Shaping a minibinder for a response regulator receiver protein

The site in question asks a binder to cover a greasy patch while getting along with the charges around it. On this response regulator receiver protein from Chthoniobacter, one helix displays leucine, isoleucine and valine among acidic side chains, and a neighboring loop mixes histidines with a lysine and more hydrocarbon. Nothing here has been measured: every structure and every effect on binding is a computed prediction.

The target sequence: MHGLKIAVVDDDDLIREVICETVRQSLAGAIVADYVSARQVFHEVETGTVDLLITNCHMPDMDGPTLVRSLRKQKHALPIIMISGSDDARRLGEEAGIDRFVAKHLIHPDLEDSLHALLEKPRAVAH

The starting binder, 64 residues long: MRRRKKRFLRFLSFLIKRTSDPDIIEILEEIVEEVEEAEEDDDIYELNKEKIKNVFEILFPPSR

In silico complex, binder last:
Amino acid sequence: MHGLKIAVVDDDDLIREVICETVRQSLAGAIVADYVSARQVFHEVETGTVDLLITNCHMPDMDGPTLVRSLRKQKHALPIIMISGSDDARRLGEEAGIDRFVAKHLIHPDLEDSLHALLEKPRAVAH
Amino acid sequence: MRRRKKRFLRFLSFLIKRTSDPDIIEILEEIVEEVEEAEEDDDIYELNKEKIKNVFEILFPPSR
Repeated sequence: MHGLKIAVVDDDDLIREVICETVRQSLAGAIVADYVSARQVFHEVETGTVDLLITNCHMPDMDGPTLVRSLRKQKHALPIIMISGSDDARRLGEEAGIDRFVAKHLIHPDLEDSLHALLEKPRAVAH
Repeated sequence: MRRRKKRFLRFLSFLIKRTSDPDIIEILEEIVEEVEEAEEDDDIYELNKEKIKNVFEILFPPSR
């Protein structure tokens, strides 16, 4: 877990800071890099330097679902969490290939829980 | 007291420091008081869910 790079993309400065602070508190030793546009983070993931992506749904130019679809089309399997204030964003994100959806007002505890579930250990549900 | 309560209080404090709207600050301070008064078994997130949602709708309109 030490040295994992978490990428955060949201065009709103305040919510992006909130997300980054939550990640830093939840994942000691993680490297948190934030971006205002999906195109910036697309390049970073292509280089293989990102271990988990947190993205907004509705953003100017390239939206979150388009970003996610593009990454999955290129066979990037990294965990992706979508954070949005819209219920339609859950469906759009899930269709595009996200691993978790988090409502913005539920960042605590849902983002913290999602980070631990996706990074600390795979949840293997045995019957 | 749990790490989740501490983290939630830090998050609320973070929001208070980044907003200048006195009505939002008042709501956030009410949430802080409720979390501080909560018993060990209380679900501090569920108790404050609607207030947090209202704050977020003002700070981060749903179209964003």

The binder's first helix lies across target E17, V18 and H108. Its third helix and tail reach target L14, I15 and the loop around H105. Each mutant is built on the running best and compared with it, and every swap is in the binder.

We begin with E50→P/F60→G/R64→K. F60, in the tail, rests against target D12, L14 and I15, while E50 and R64 make no lasting contact. Introduced into the binder, the trio gives an improved predicted affinity and becomes the running best. P50 and G60 have no steady partners, and K64 grazes target N56 and H58. Binder Y45 gains a hydrogen bond to target H108 and binder L59 settles against target L14, though binder R4 loses its salt bridge to target D113. Glycine may let the tail relax, but the three swaps share the credit.

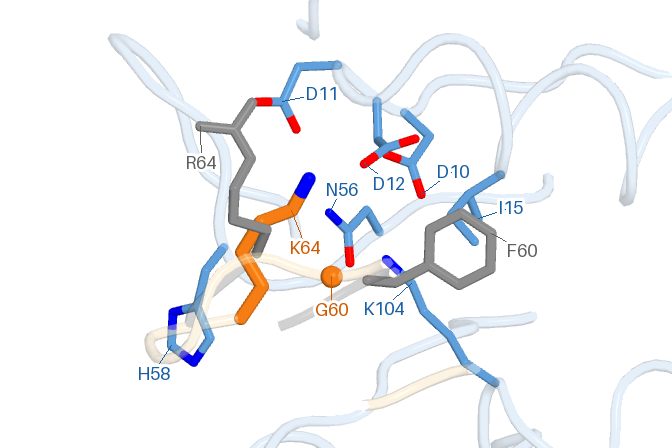
R64→K and F60→G near target D12, I15, N56 and H58, with old side chains in gray, new ones in orange and target residues in blue. Each close-up shows one of several predicted models, with close polar atoms joined by dashes; the description keeps to bonds found in a majority of the models.

Next is F56→I/P61→I. F56, on the third helix, nestles against target I15, K104 and H105, whereas P61 has no steady partner. When it comes to this pair, predicted binding gets far worse, and no reliable bound arrangement emerges. A branched isoleucine probably cannot cover what the flat ring does, though losing the stiff proline could also matter.

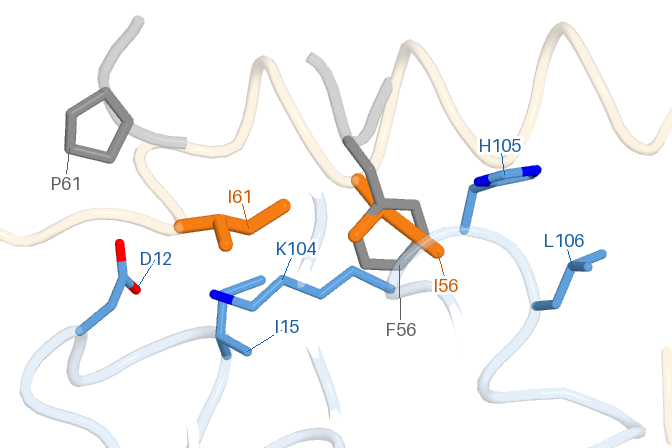
F56→I and P61→I, overlaid on the earlier pose, by target D12, I15, K104 and H105.

R7→V/K53→I/F56→M changes the same phenylalanine, along with K53, which leans on target H105, and R7, which now forms a salt bridge from the first helix to target E112. The model suggests that these swaps leave affinity far lower than before. The binder cannot be placed with confidence, and with a charge pair and a ring both gone, the blame is hard to divide.

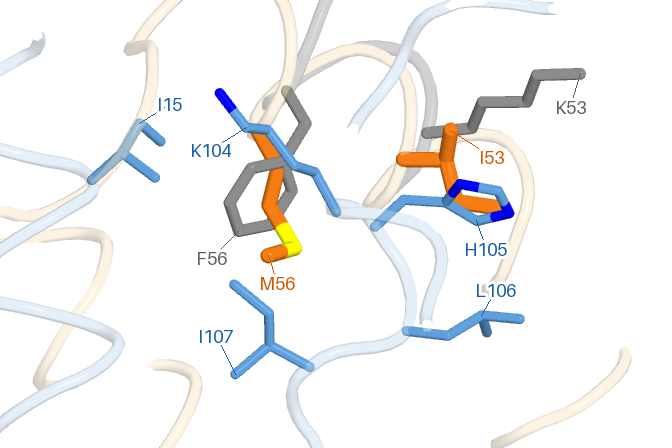
F56→M and K53→I, overlaid on the earlier pose, by target I15, K104 and H105.

S63→N alters a tail residue that only brushes target H58. Placed in the running best, it favorably shifts predicted binding and is kept. N63 brushes both H58 and S86 of the target, and binder K64 gains a backbone hydrogen bond to target S84. The asparagine perhaps helps by positioning its neighbor.

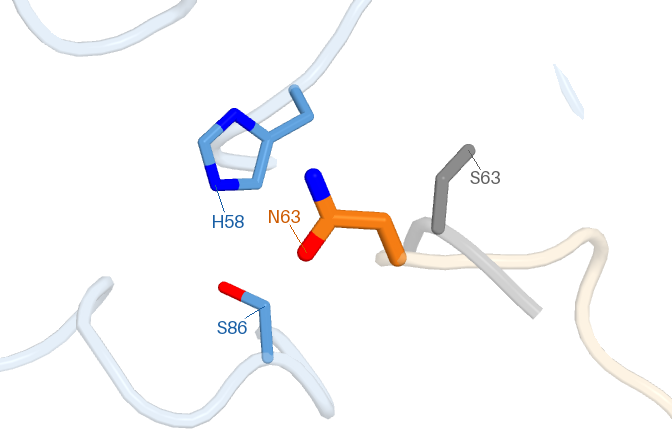
S63→N beside target H58 and S86.

Y45→I/I52→L sits on the third helix. Y45 lies against target H108 and P109 and hydrogen bonds to that histidine, while I52 touches target H105. The pair appears to impair modelled binding severely. I45 still reaches both partners but cannot make the hydrogen bond, L52 only skims H105, and a hydrogen bond from binder R10 to target Q25 disappears. Isoleucine may be a poor substitute for a broad ring against histidine and proline, although two swaps are in play.

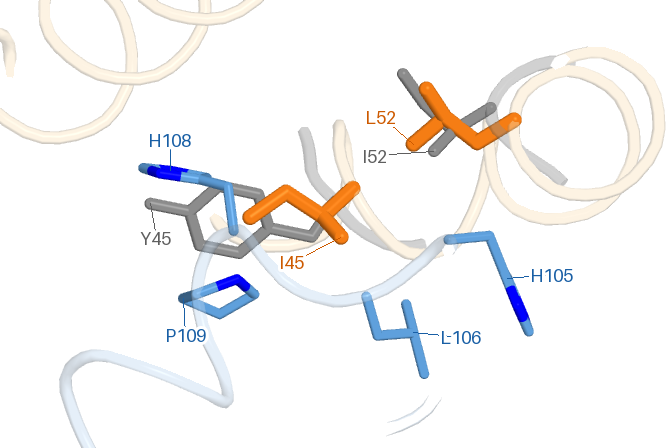
Y45→I and I52→L by target H105, H108 and P109.

In F11→Y/K64→S, the phenylalanine spans target V18 and H108 from the first helix. The terminal lysine by now has a salt bridge to target D11 and backbone hydrogen bonds with target S84, G85 and K104. Together the swaps give an improved predicted affinity, and both carry forward. Y11 keeps the same partners, while S64 holds nothing steadily. The contacts do not explain this gain.

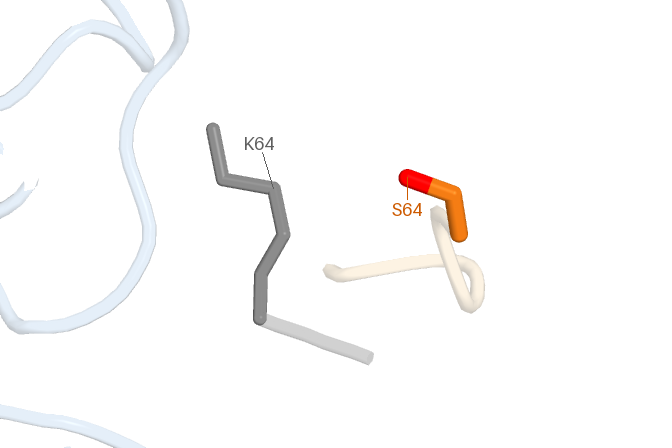
K64→S, with the old binder overlaid on the new pose and no target residue close enough to draw.

F8→Y/K49→A changes the contacts with two target loop residues: F8 touches H108, and K49 lies along L106. With this pair, predicted binding stays about where it was, so the running best stands. Y8 still meets H108, and A49 just reaches target H105. Unless the effects cancel, neither the added hydroxyl nor the long lysine matters much here.

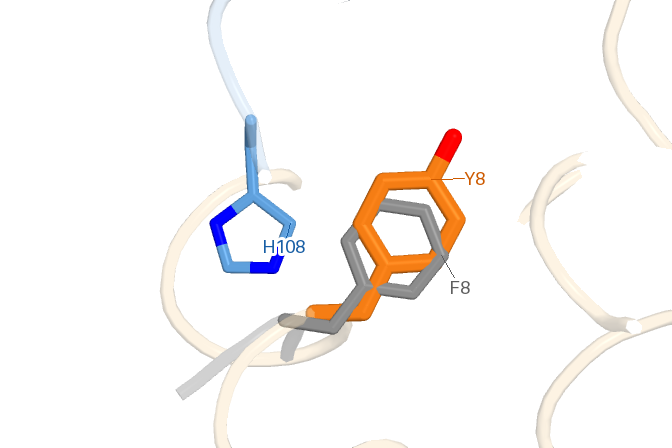
F8→Y beside target H108.

R7→Q/Y45→I replaces the arginine paired with target E112 and the tyrosine against target H108 and P109. The model suggests that this leaves affinity much lower than before, and it finds no dependable docking. Losing a charge pair and a ring together may loosen both helices on this side of the site.

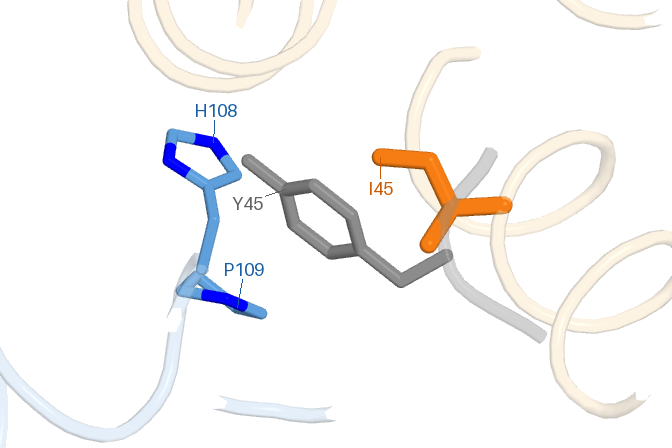
Y45→I, overlaid on the earlier pose, by target H108 and P109.

F14→K acts on a first-helix ring that lies over target E17, V18 and E21. Placed in the running best, it shifts predicted binding very unfavorably, leaving no trustworthy complex. A lysine between two glutamates sounds attractive, but the ring probably earns its place by covering the valine and the hydrocarbon stems of those glutamates.

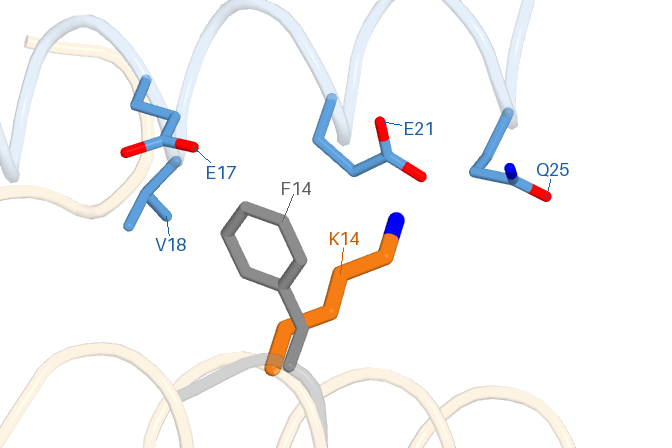
F14→K, overlaid on the earlier pose, by target E17, V18 and E21.

R7→Q now comes alone, at the salt bridge to target E112. It appears to impair predicted binding. Q7 merely grazes target H108. Glutamine is shorter and neutral, so the lost charge pair is the likely cost, and other mutants carrying this swap probably pay it too.

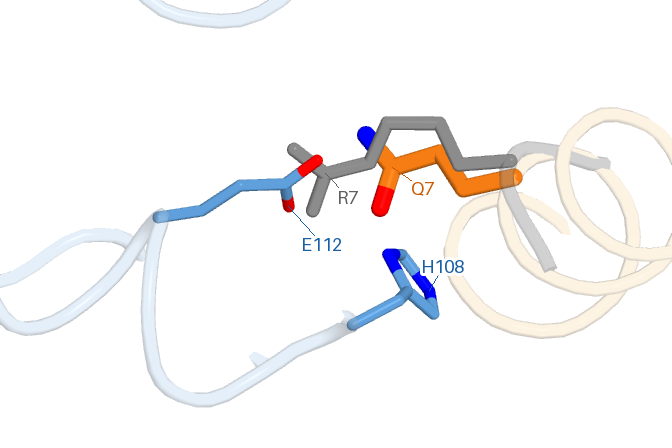
R7→Q near target H108 and E112.

Y11→R/L59→V changes the ring spanning target V18 and H108 and the leucine against target L14. Introduced into the binder, these give a badly compromised predicted affinity, with no settled binding position. Arginine would bring a charge onto a greasy spot, and valine may be too short to reach L14. Either could be responsible.

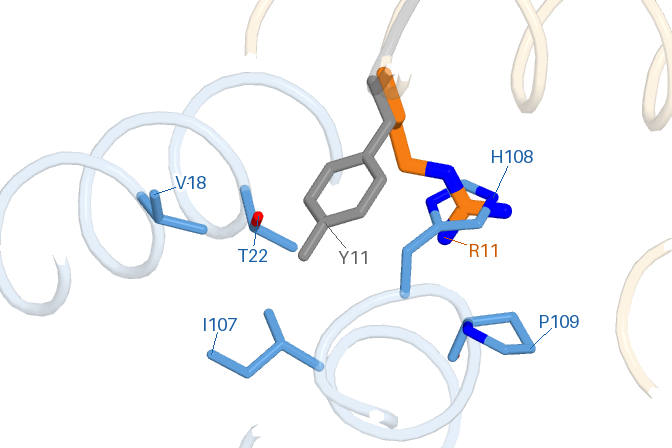
Y11→R, overlaid on the earlier pose, by target V18, T22 and H108.

R7→Q/D42→G/Y45→I revisits the partners of target E112, H108 and P109, adding a swap at D42, a loop residue with no regular target contact. Here predicted binding gets far worse, and the placement is uncertain. The other two swaps fare similarly without the glycine, so it offers no visible rescue.

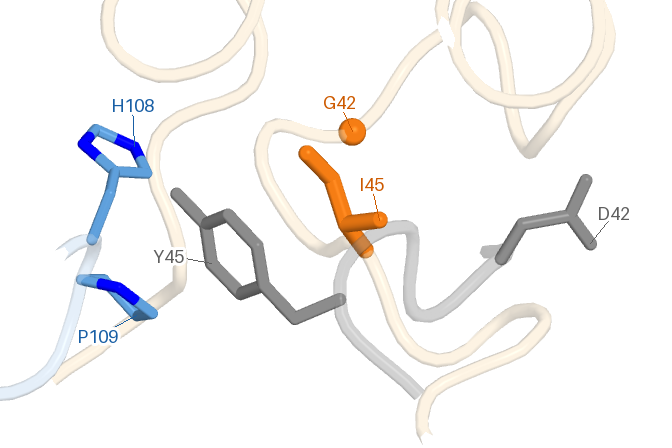
Y45→I and D42→G, overlaid on the earlier pose, with target H108 and P109.

F14→Y/L59→K alters the ring over target E17, V18 and E21 and the leucine at target L14. The model suggests affinity far lower than before and offers no convincing complex. Tyrosine is a small step from phenylalanine, so a charge beside L14 is a tempting explanation, but the hydroxyl could also sit badly near the glutamates.

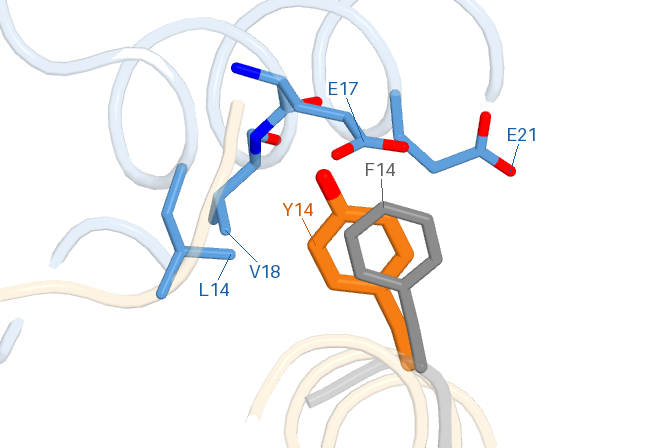
F14→Y, overlaid on the earlier pose, by target L14, E17, V18 and E21.

R7→Q/F56→L involves the salt bridge to target E112 and the ring against target I15, K104 and H105. In the running best, the pair shifts predicted binding sharply for the worse, and the binder's position becomes unreliable. The drop exceeds that of R7→Q alone, which suggests that leucine cannot stand in for this ring.

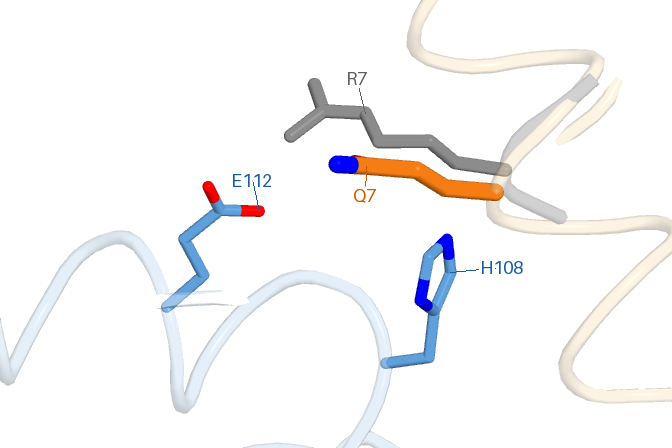
R7→Q, overlaid on the earlier pose, near target H108 and E112.

K49→A/I52→L combines two third-helix swaps, at residues touching target L106 and H105 respectively. It appears to improve predicted binding and becomes the running best. A49 lightly touches both of those residues, L52 skims H105, and binder P61 now rests on target D12. The hydrogen bonds from binder R10 to target Q25 and binder Y45 to target H108 are lost. Alanine and leucine both favor helices, which may help the third helix seat itself. The result also points to Y45→I as the likelier culprit in its earlier pairing with I52→L.

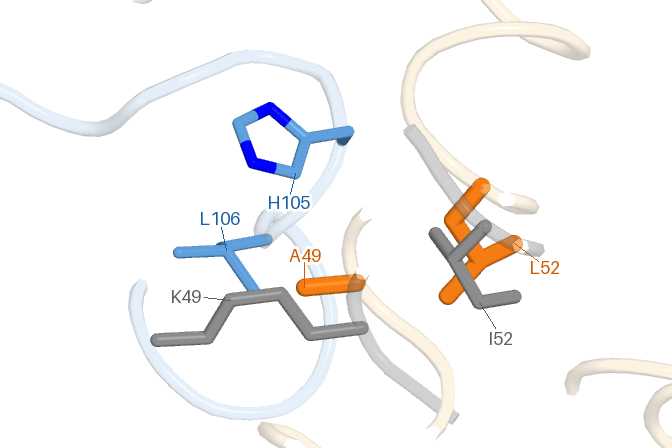
K49→A and I52→L by target H105 and L106.

F14→K/F56→I replaces two rings, one over target E17, V18 and E21, the other against target I15, K104 and H105. The resulting predicted affinity is heavily compromised, and no credible bound structure forms. This fits the earlier losses at both positions.

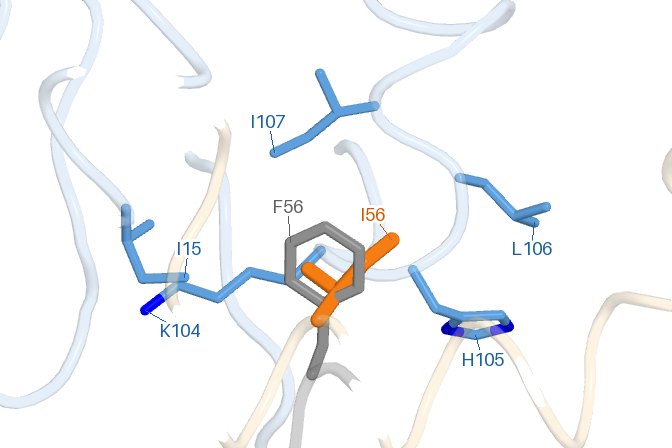
F56→I, overlaid on the earlier pose, by target I15, K104 and H105.

R7→Q/G60→F changes the partner of target E112 and restores the original tail phenylalanine where glycine brushes target D12 and I15. Predicted binding gets much worse. Q7 only grazes target H108. F60 regains target D12, L14 and I15, and binder Y45 recovers its hydrogen bond, but binder L59 and P61 lose their hold on the target. The ring seems to displace its neighbors, although R7→Q probably accounts for part of the drop.

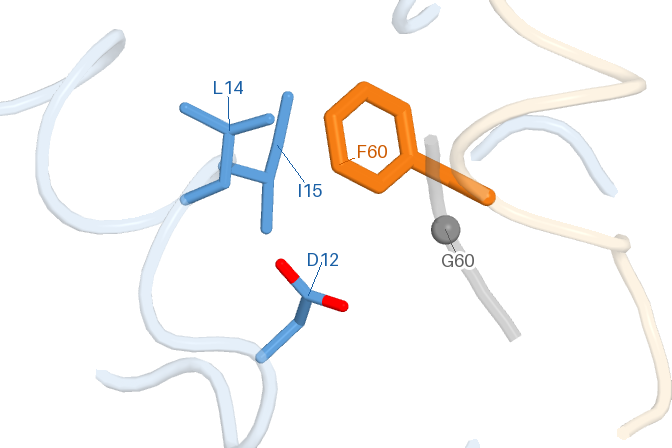
G60→F by target D12, L14 and I15.

R10→M/Y11→A/F14→A runs along the first helix, where R10 brushes target Q25 and the two rings flank target V18. The model suggests that this leaves affinity far lower than before, with no clear way to dock. Two methyl groups presumably leave bare much of the surface the rings cover.

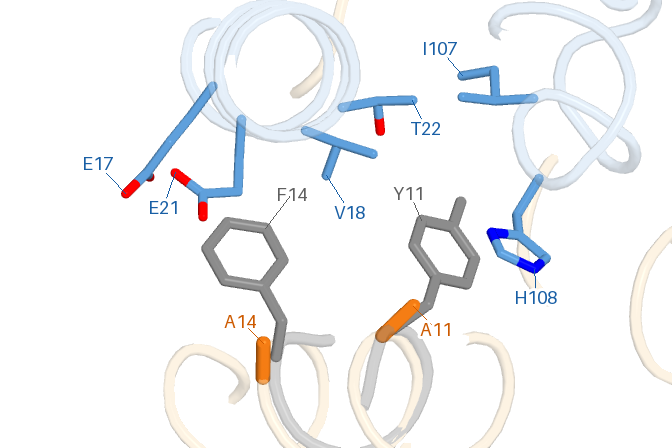
Y11→A and F14→A, overlaid on the earlier pose, by target E17, V18, E21 and H108.

The best design overall is the one that emerges from K49→A/I52→L. Relative to the start, it carries F11→Y/K49→A/E50→P/I52→L/F60→G/S63→N/R64→S. Its predicted binding is far better, and its interface is modelled with confidence.

The final sequence: MRRRKKRFLRYLSFLIKRTSDPDIIEILEEIVEEVEEAEEDDDIYELNAPKLKNVFEILGPPNS

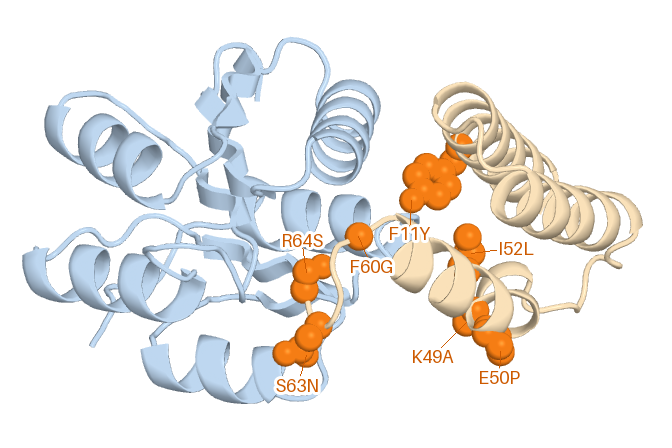
The whole final complex, with the target in pale blue, the binder in pale orange and side chains that differ from the start as orange spheres.

So what does this target want? The predictions favor aromatic rings at the heart of the interface: binder F14 over target V18 and its neighboring glutamates, phenylalanine or tyrosine at binder positions 8 and 11 by target H108, binder Y45 against target H108 and P109, and binder F56 against target I15, K104 and H105. Y45's hydrogen bond seems dispensable, so its ring is probably what counts. The evidence is most direct for F14, since the other rings change only alongside further swaps.

At the edges, the predictions favor a positive charge at binder R7, facing target E112. Binder R18 likewise pairs with target E17, and binder L15 and K53 touch target V18 and H105, though none of these three is varied alone. Positions 49 and 52 do well as alanine and leucine together. Toward the binder's tail, the favored arrangement has L59 on target L14, a small G60, P61 on target D12 and a polar end, with N63 followed by an S64 that hydrogen bonds to target S84 and K104 in the final model.

The predictions argue against trading the central rings for aliphatic or charged side chains and against neutralizing R7. Less firmly, they also disfavor shortening or charging L59 and putting bulk back at position 60.